The target is a STAS/SEC14 domain-containing protein from Shewanella.

Target sequence: MIRLKPGFDHDTIALEASGMIEADDYSRVLIPALEQALKDHASVRIWYEIADGCRGVSLLSLWQDVLLGLFHLDDFRRIAILTNRPAFRRMGELIGLFMPCPVCVFSLDEVQIAKIWLCQSR

Starting nanobody, numbered sequentially along the chain: EVQLVESGGGLVQPGGSLTLSCAASGFTVSSRINAWYRQAPGKKRELVAFILRSGRTYYMDSVKGRFTISRDNAKNSVYLQMNSLRAEDTAVYYCAALDIAEFEISWGQGTLVTVSS

A model of the two together, with the target as the first chain:
């Protein structure tokens, strides 16, 4: 399941991934939210929070097939990924090598630092 | 074992062109995300261009319209066509391949491109 999180600025798409993630979660939640935000903003910030028990997540497939496949590199201003799992940390770091915008991975107990980082102006 | 070997670097005049080649072994180039990076003296290594397994390509703004990344599956090679070269394009150029299944990136040794009058 993917849910939009409240409490972020209007140029921010904040997501919490929990339980089993399926392709429909991205098409029903993430893609519409990105399309709507990009109508109002030249670029968006992303907060992607992955719960410890979450399964079916492929950050590289999400990045490759959704973000790059359906949107442009310039659509993204900053990307924060929050996870305690080493595999997702590595995937986030690899994605950061291919993005012109900053991509940073945080632990789930680093929410305050991650929010400050995500809100930084360039 | 994955290996990447770059070639085609050299000295070229501003406005000139070069083609860089990256010969791959130990994998098929179509099974990876392939990229070119460059590192100018005293600067960090920076992304130049990459090509997805689907063949879709991406470029940094500084090279867009001047550089073209491509892949030849029959030769198991990745190319960077560099046109309208400028002094600021002077760098060591590195080929890279991202293995999505193993979460690994492999690097070549680099090839030097010098753009000078």
């Amino acid at each position: 399941m993917i849910r939009l999180k409240p409490g972020f600025d209007h140029d921010t798409i904040a997501l919490e991934a929990s339980g089993m993630i399926e392709a429909d979660d991205y098409s029903r939640v993430l893609i519409p939210a990105l399309e709507q935000a990009l109508k109002d903003h030249a670029s968006v910030r992303i907060w992607y929070e992955i719960a410890d028990g979450c399964r079916g997540v492929s950050l590289l497939s999400l990045w490759q097939d959704v973000l790059l496949g359906l949107f442009h590199l310039d659509d993204f201003r900053r990307i924060a990924i929050l996870t305690n799992r080493p595999a997702f940390r590595r995937m986030g770091e690899l994605i950061g090598l291919f993005m012109p915008c900053p991509v940073c991975v945080f632990s789930l107990d680093e929410v305050q630092i991650a929010k400050i980082w995500l809100c930084q102006s360039r | 074992e994955v290996q990447l070997v770059e070639s085609g670097g050299g000295l070229v005049q501003p406005g000139g062109s070069l083609t860089l080649s990256c010969a791959a072994s130990g994998f098929t180039v179509s099974s990876r995300i392939n990229a070119w990076y460059r590192q100018a003296p005293g600067k960090k290594r920076e992304l130049v261009a990459f090509i997805l397994r689907s063949g879709r390509t991406y470029y940094m703004d500084s090279v867009k319209g001047r550089f073209t990344i491509s892949r030849d599956n029959a030769k198991n090679s990745v190319y960077l066509q560099m046109n309208s070269l400028r002094a600021e394009d002077t760098a060591v150029y590195y080929c890279a391949a991202l293995d999505i299944a193993e979460f690994e990136i492999s690097w070549g040794q680099g090839t030097l491109v010098t753009v000078s009058s």

Every structure and outcome here is a computed prediction, not a laboratory measurement.

Problem: Does L52->K/I100->N hurt the nanobody's binding?

Solution: Yes, it is predicted to hurt binding badly. In the starting design, binder L52 in CDR2 rests against target Q64 and L68, and I100 in CDR3 against target L60. The variant has no reliable pose. Polar side chains probably suit these leucines poorly, though neither swap is isolated. The start remains the current lead.

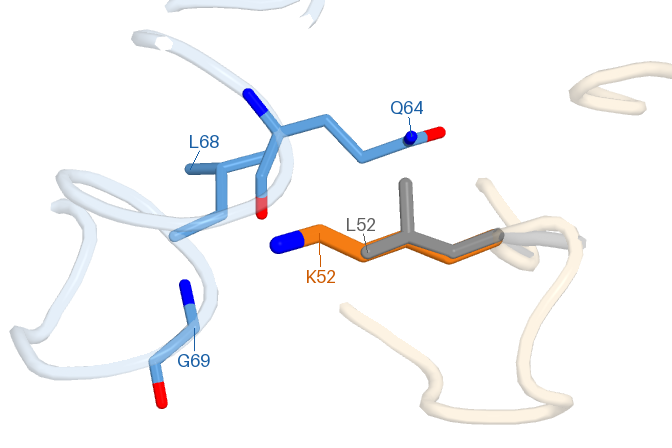
L52->K overlaid on the lead's pose, with the old side chain gray, the new one orange, and target Q64, L68 and G69 blue. Throughout, dashed lines are the polar contacts of just the one model drawn; the text follows the consensus of the predictions, so the two can differ.

Problem: Could F50->I/R53->N give the binder a tighter hold on the target?

Solution: No, the predicted hold is far looser. Binder F50 in CDR2 nestles among target W63, L68, L73 and F98, while R53 only grazes target Q64. The variant cannot be placed confidently, but losing the well-packed ring seems the likelier cause.

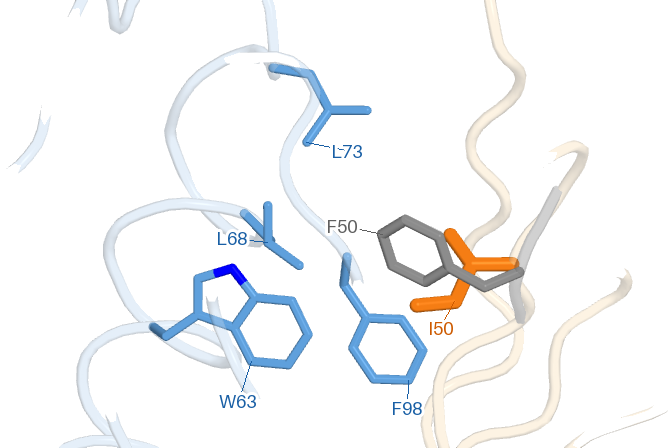
F50->I overlaid on the lead's pose, beside target W63, L68, L73 and F98.

Problem: Is binding to the target enhanced by the Y58->V variant?

Solution: No, predicted binding is diminished, and the pose is uncertain. Binder Y58 in CDR2 lies against target L68 and L73 and hydrogen-bonds to the L68 backbone. Valine has no hydroxyl and is probably too short to fill either role.

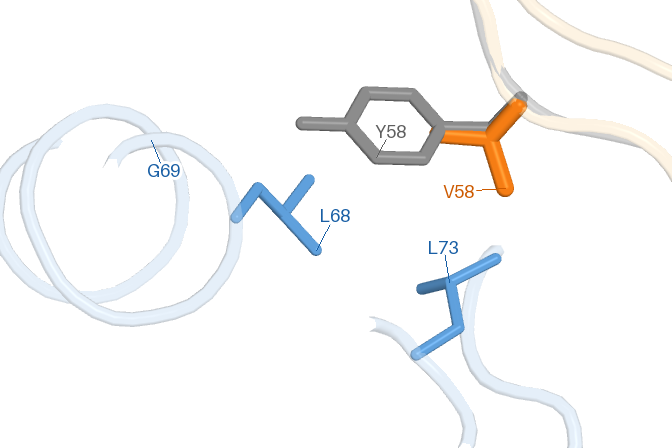
Y58->V overlaid on the lead's pose, near target L68, G69 and L73.

Problem: Is I33->Q/Y58->W deleterious to binding?

Solution: Yes, it is predicted to be strongly deleterious, with no dependable pose. Binder I33 in CDR1 meets target W63 and F98, an oily setting for glutamine. Tryptophan at binder position 58 adds bulk and may disrupt the hydrogen bond to target L68. Either swap could be responsible.

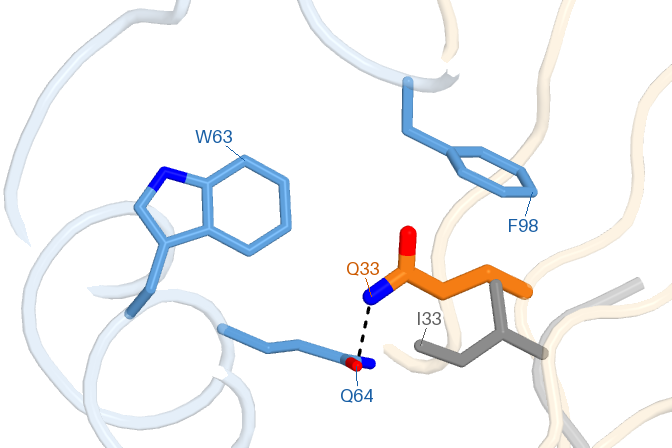
I33->Q beside target W63, Q64 and F98.

Problem: State how the A101->E swap alters the interaction between binder and target.

Solution: The predicted interaction is enhanced. Neither side chain at this CDR3 position touches the target consistently. Elsewhere, binder L52 gains contact with target W63, while binder F50 and F103 lose target L73 and L60, respectively. These shifts do not clearly explain the gain. A101->E is carried forward in the current lead.

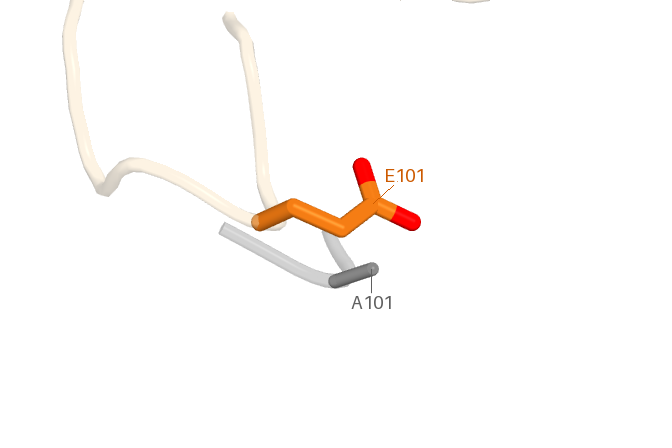
A101->E, with no target residue near enough to draw.

Problem: Does L98->I/E104->D hurt binding?

Solution: Yes, it hurts predicted binding. In CDR3, binder I98 meets target L94 and F98 as leucine does, while D104 gives up glutamate's faint touch on target L94. Binder I105 gains contact with that leucine. The contacts offer no clear reason for the decline.

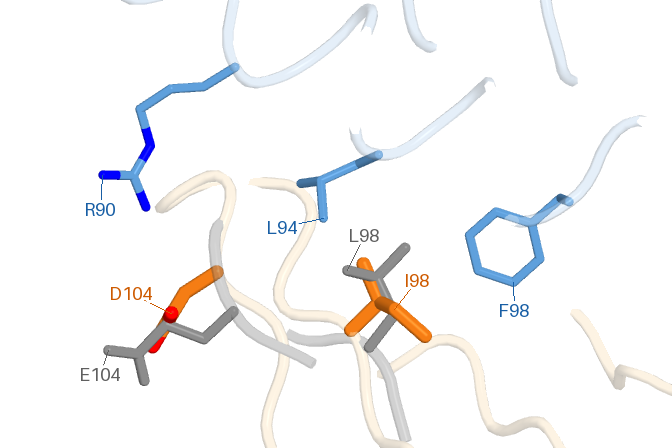
L98->I/E104->D near target R90, L94 and F98.

Problem: Could F50->I/L98->F tighten the binder's hold?

Solution: No, the modelled hold is much looser, and no trustworthy pose emerges. In the current lead, binder F50 touches target W63, L68 and F98, and binder L98 touches target L94 and F98. The pair may leave a gap at the first site and crowd the second.

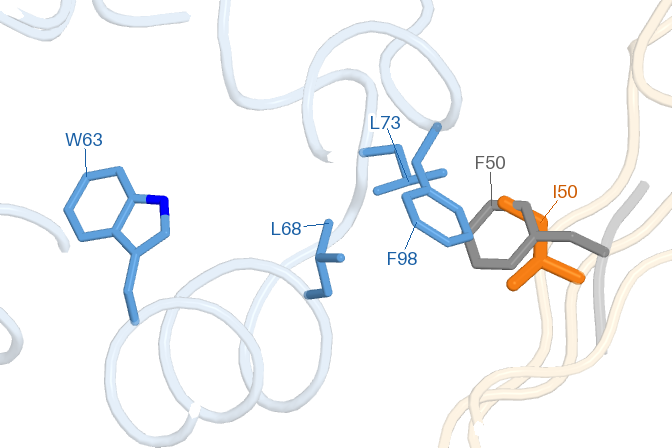
F50->I among target W63, L68, L73 and F98.

Problem: Is binding enhanced by the L52->F variant?

Solution: No, predicted binding is greatly diminished. Binder L52 fits against target W63 and Q64, whereas the variant finds no settled position. Phenylalanine is also hydrophobic, so its larger, rigid ring is the likely difficulty.

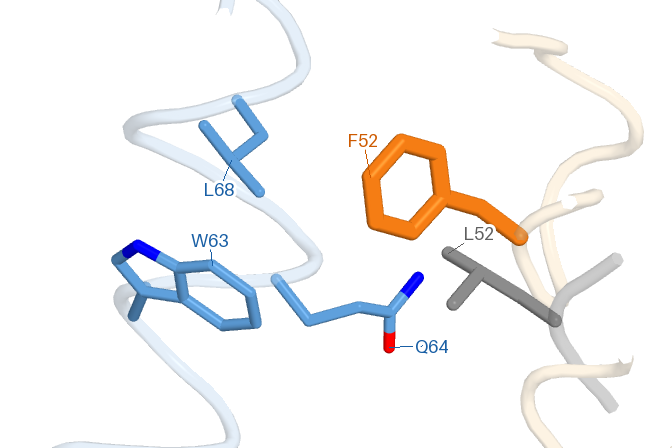
L52->F beside target W63, Q64 and L68.

Problem: Is F50->I/R56->A deleterious to binding?

Solution: Yes, severely so in the prediction, which leaves the pose unresolved. Binder R56 in CDR2 merely brushes target L68 and G69, while F50 engages target W63, L68 and F98. F50->I has now fared badly with three different partners, which implicates it without isolating it.

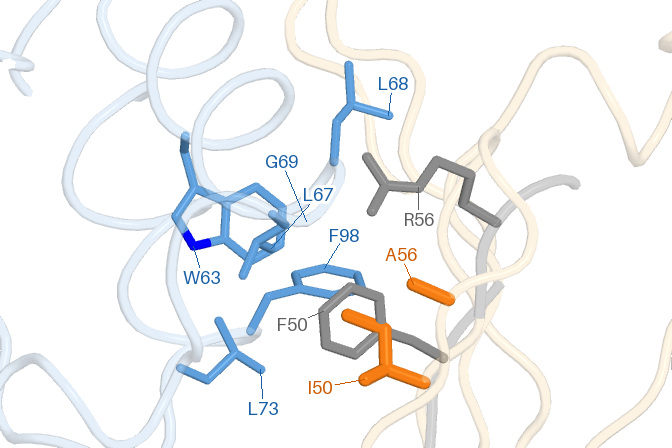
F50->I/R56->A near target W63, L67, L68, G69, L73 and F98.

Problem: State how L98->H/I105->W alters the interaction.

Solution: The computed interaction is sharply diminished, with no convincing pose. Binder L98 sits against target L94 and F98, and I105 in CDR3 lightly touches target L97 and F98. Histidine's polarity, tryptophan's bulk or both may disturb this nonpolar patch.

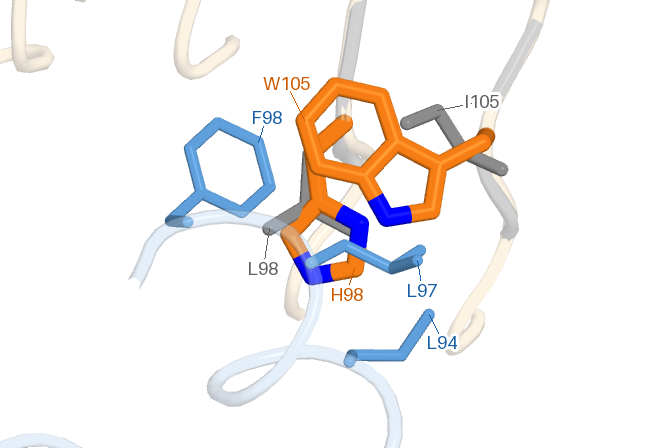
L98->H/I105->W overlaid on the lead's pose, beside target L94, L97 and F98.

Problem: Does Y58->D/F103->Y hurt binding?

Solution: Yes, predicted binding suffers greatly, and placement is uncertain. Aspartate puts a charge where binder Y58 covers target L68 and L73. Tyrosine adds a hydroxyl where binder F103 in CDR3 meets target A87, R90, M91 and L94. The earlier Y58->V result casts suspicion on the aspartate, but both may contribute.

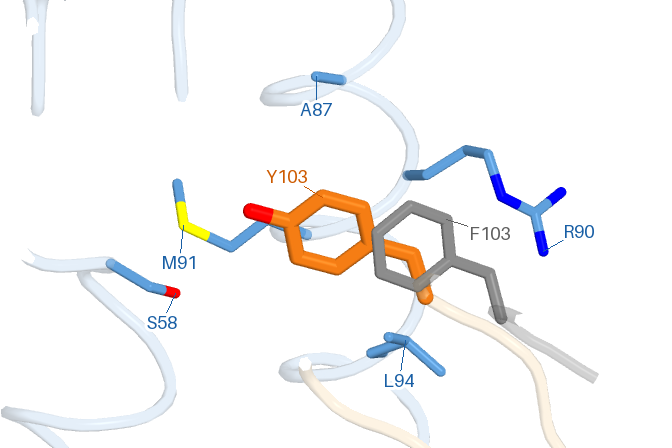
F103->Y near target S58, A87, R90, M91 and L94.

Problem: Could A35->F/F50->L give the binder a tighter hold?

Solution: No, a far looser hold is expected, without a reliable pose. Binder A35 in CDR1 just reaches target F98, which binder F50 also contacts. A ring at position 35 may not fit, and leucine may not replace the ring at position 50.

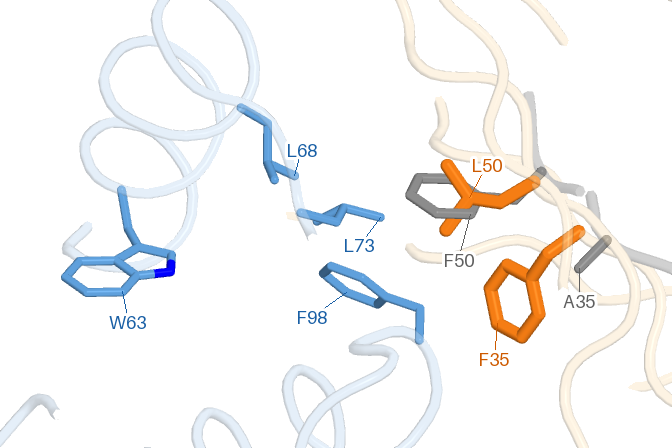
A35->F/F50->L beside target W63, L68, L73 and F98.

Problem: Is binding enhanced by the F50->W variant?

Solution: No, modelled binding is heavily diminished, and the binder cannot be positioned with confidence. Keeping an aromatic residue appears insufficient: the space bounded by target W63, L68 and F98 probably suits phenylalanine's particular size and shape.

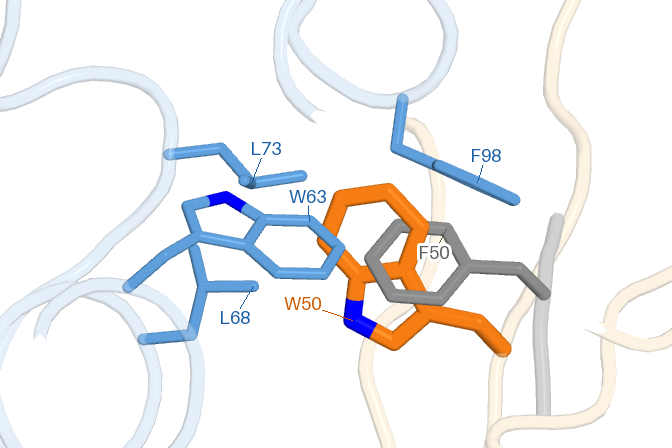
F50->W among target W63, L68, L73 and F98.

Problem: Is I33->K/Y58->F deleterious to binding?

Solution: Yes, it is predicted to be highly deleterious, leaving no clear pose. Lysine brings a charge to where binder I33 meets target W63 and F98. Phenylalanine keeps the ring of binder Y58 but lacks the hydroxyl for bonding to the target L68 backbone. Their effects cannot be separated here.

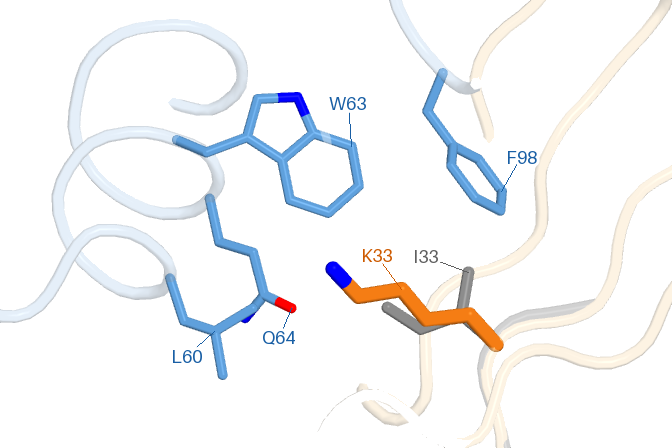
I33->K overlaid on the lead's pose, near target L60, W63, Q64 and F98.

Problem: State how the I33->M swap alters the interaction.

Solution: The predicted interaction is diminished. Binder M33 still reaches target W63 and F98, while binder F50 regains target L73 and binder L52 loses target W63. Flexible methionine may fill the site less snugly than branched isoleucine.

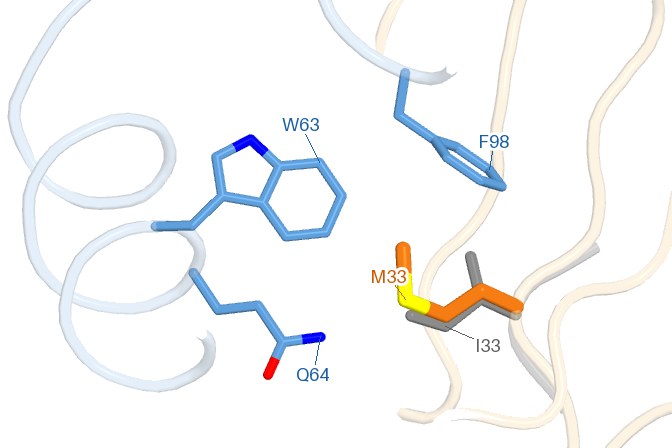
I33->M beside target W63, Q64 and F98.

Problem: Does L98->I on its own hurt binding?

Solution: Yes, it hurts predicted binding even without E104->D. Both side chains touch target L94 and F98, so the contacts do not explain the loss. Branching closer to the backbone may make a poorer fit.

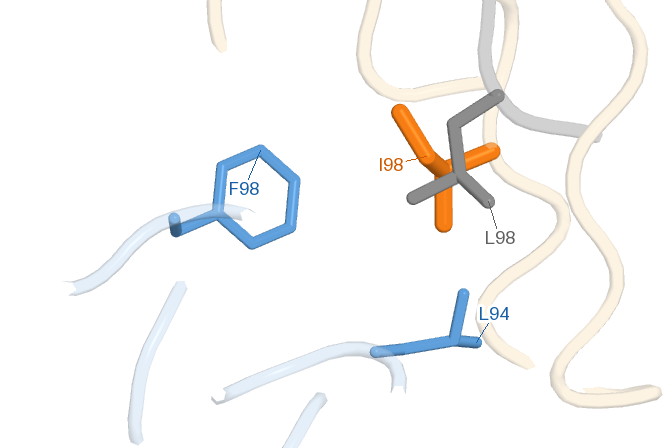
L98->I beside target L94 and F98.

Problem: Could I100->V/F103->L give the binder a tighter hold?

Solution: Yes, the predicted hold is far tighter. Binder V100 keeps the contact with target L60. Binder L103 retains target R90, M91 and L94, loses A87, and makes a backbone hydrogen bond with R90, as F103 does in the starting design. Binder L52 loses target W63. Smaller hydrophobic side chains may let CDR3 settle better, though neither swap can be credited alone. Both join the current lead.

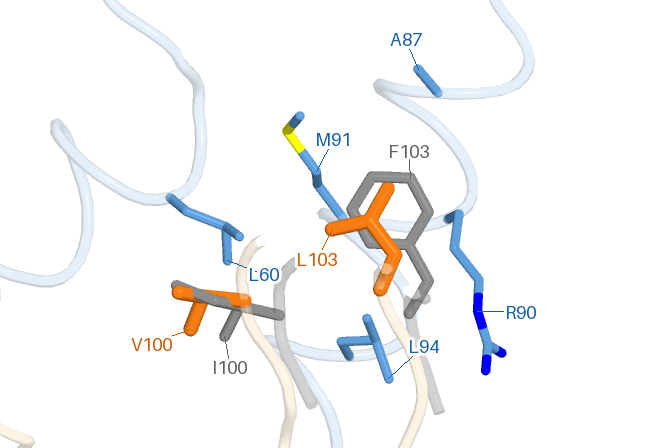
I100->V/F103->L near target L60, A87, R90, M91 and L94.

The best design overall carries I100->V/A101->E/F103->L. It has a confidently modelled interface and is predicted to bind far better than the start.

Final sequence: EVQLVESGGGLVQPGGSLTLSCAASGFTVSSRINAWYRQAPGKKRELVAFILRSGRTYYMDSVKGRFTISRDNAKNSVYLQMNSLRAEDTAVYYCAALDVEELEISWGQGTLVTVSS

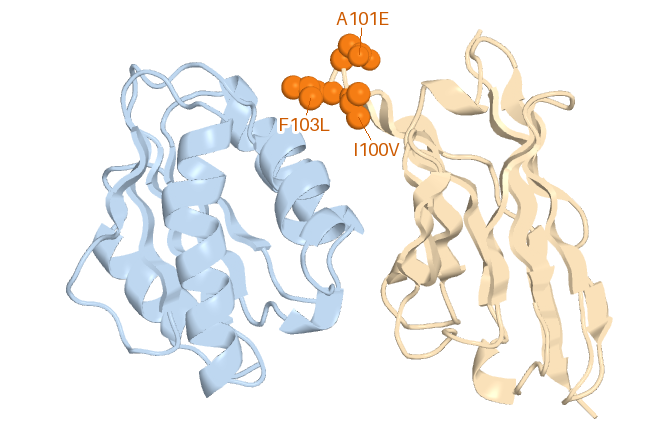
The final complex, with the target pale blue, the binder pale orange, and side chains that differ from the start as orange spheres.

The predictions favor a binder that closely fits the hydrophobic surface formed by target W63, L68, L94 and F98. On the binder, that means isoleucine at 33, phenylalanine at 50, leucines at 52 and 98, and tyrosine at 58, which both packs and hydrogen-bonds. In CDR3 they favor the compact pair V100 and L103, along with E101, whose benefit remains unexplained. Binder Y37 bonds to the target L97 backbone and binder L47 meets target F98, but neither is varied here.

The predictions argue against larger rings at binder positions 50 and 52 and a short side chain at 58. Polar or charged residues at the hydrophobic contacts also look unfavorable, although that evidence comes from paired swaps. Even the conservative I33->M and L98->I weaken predicted binding, so this target appears to want the matching shape as well as a nonpolar side chain.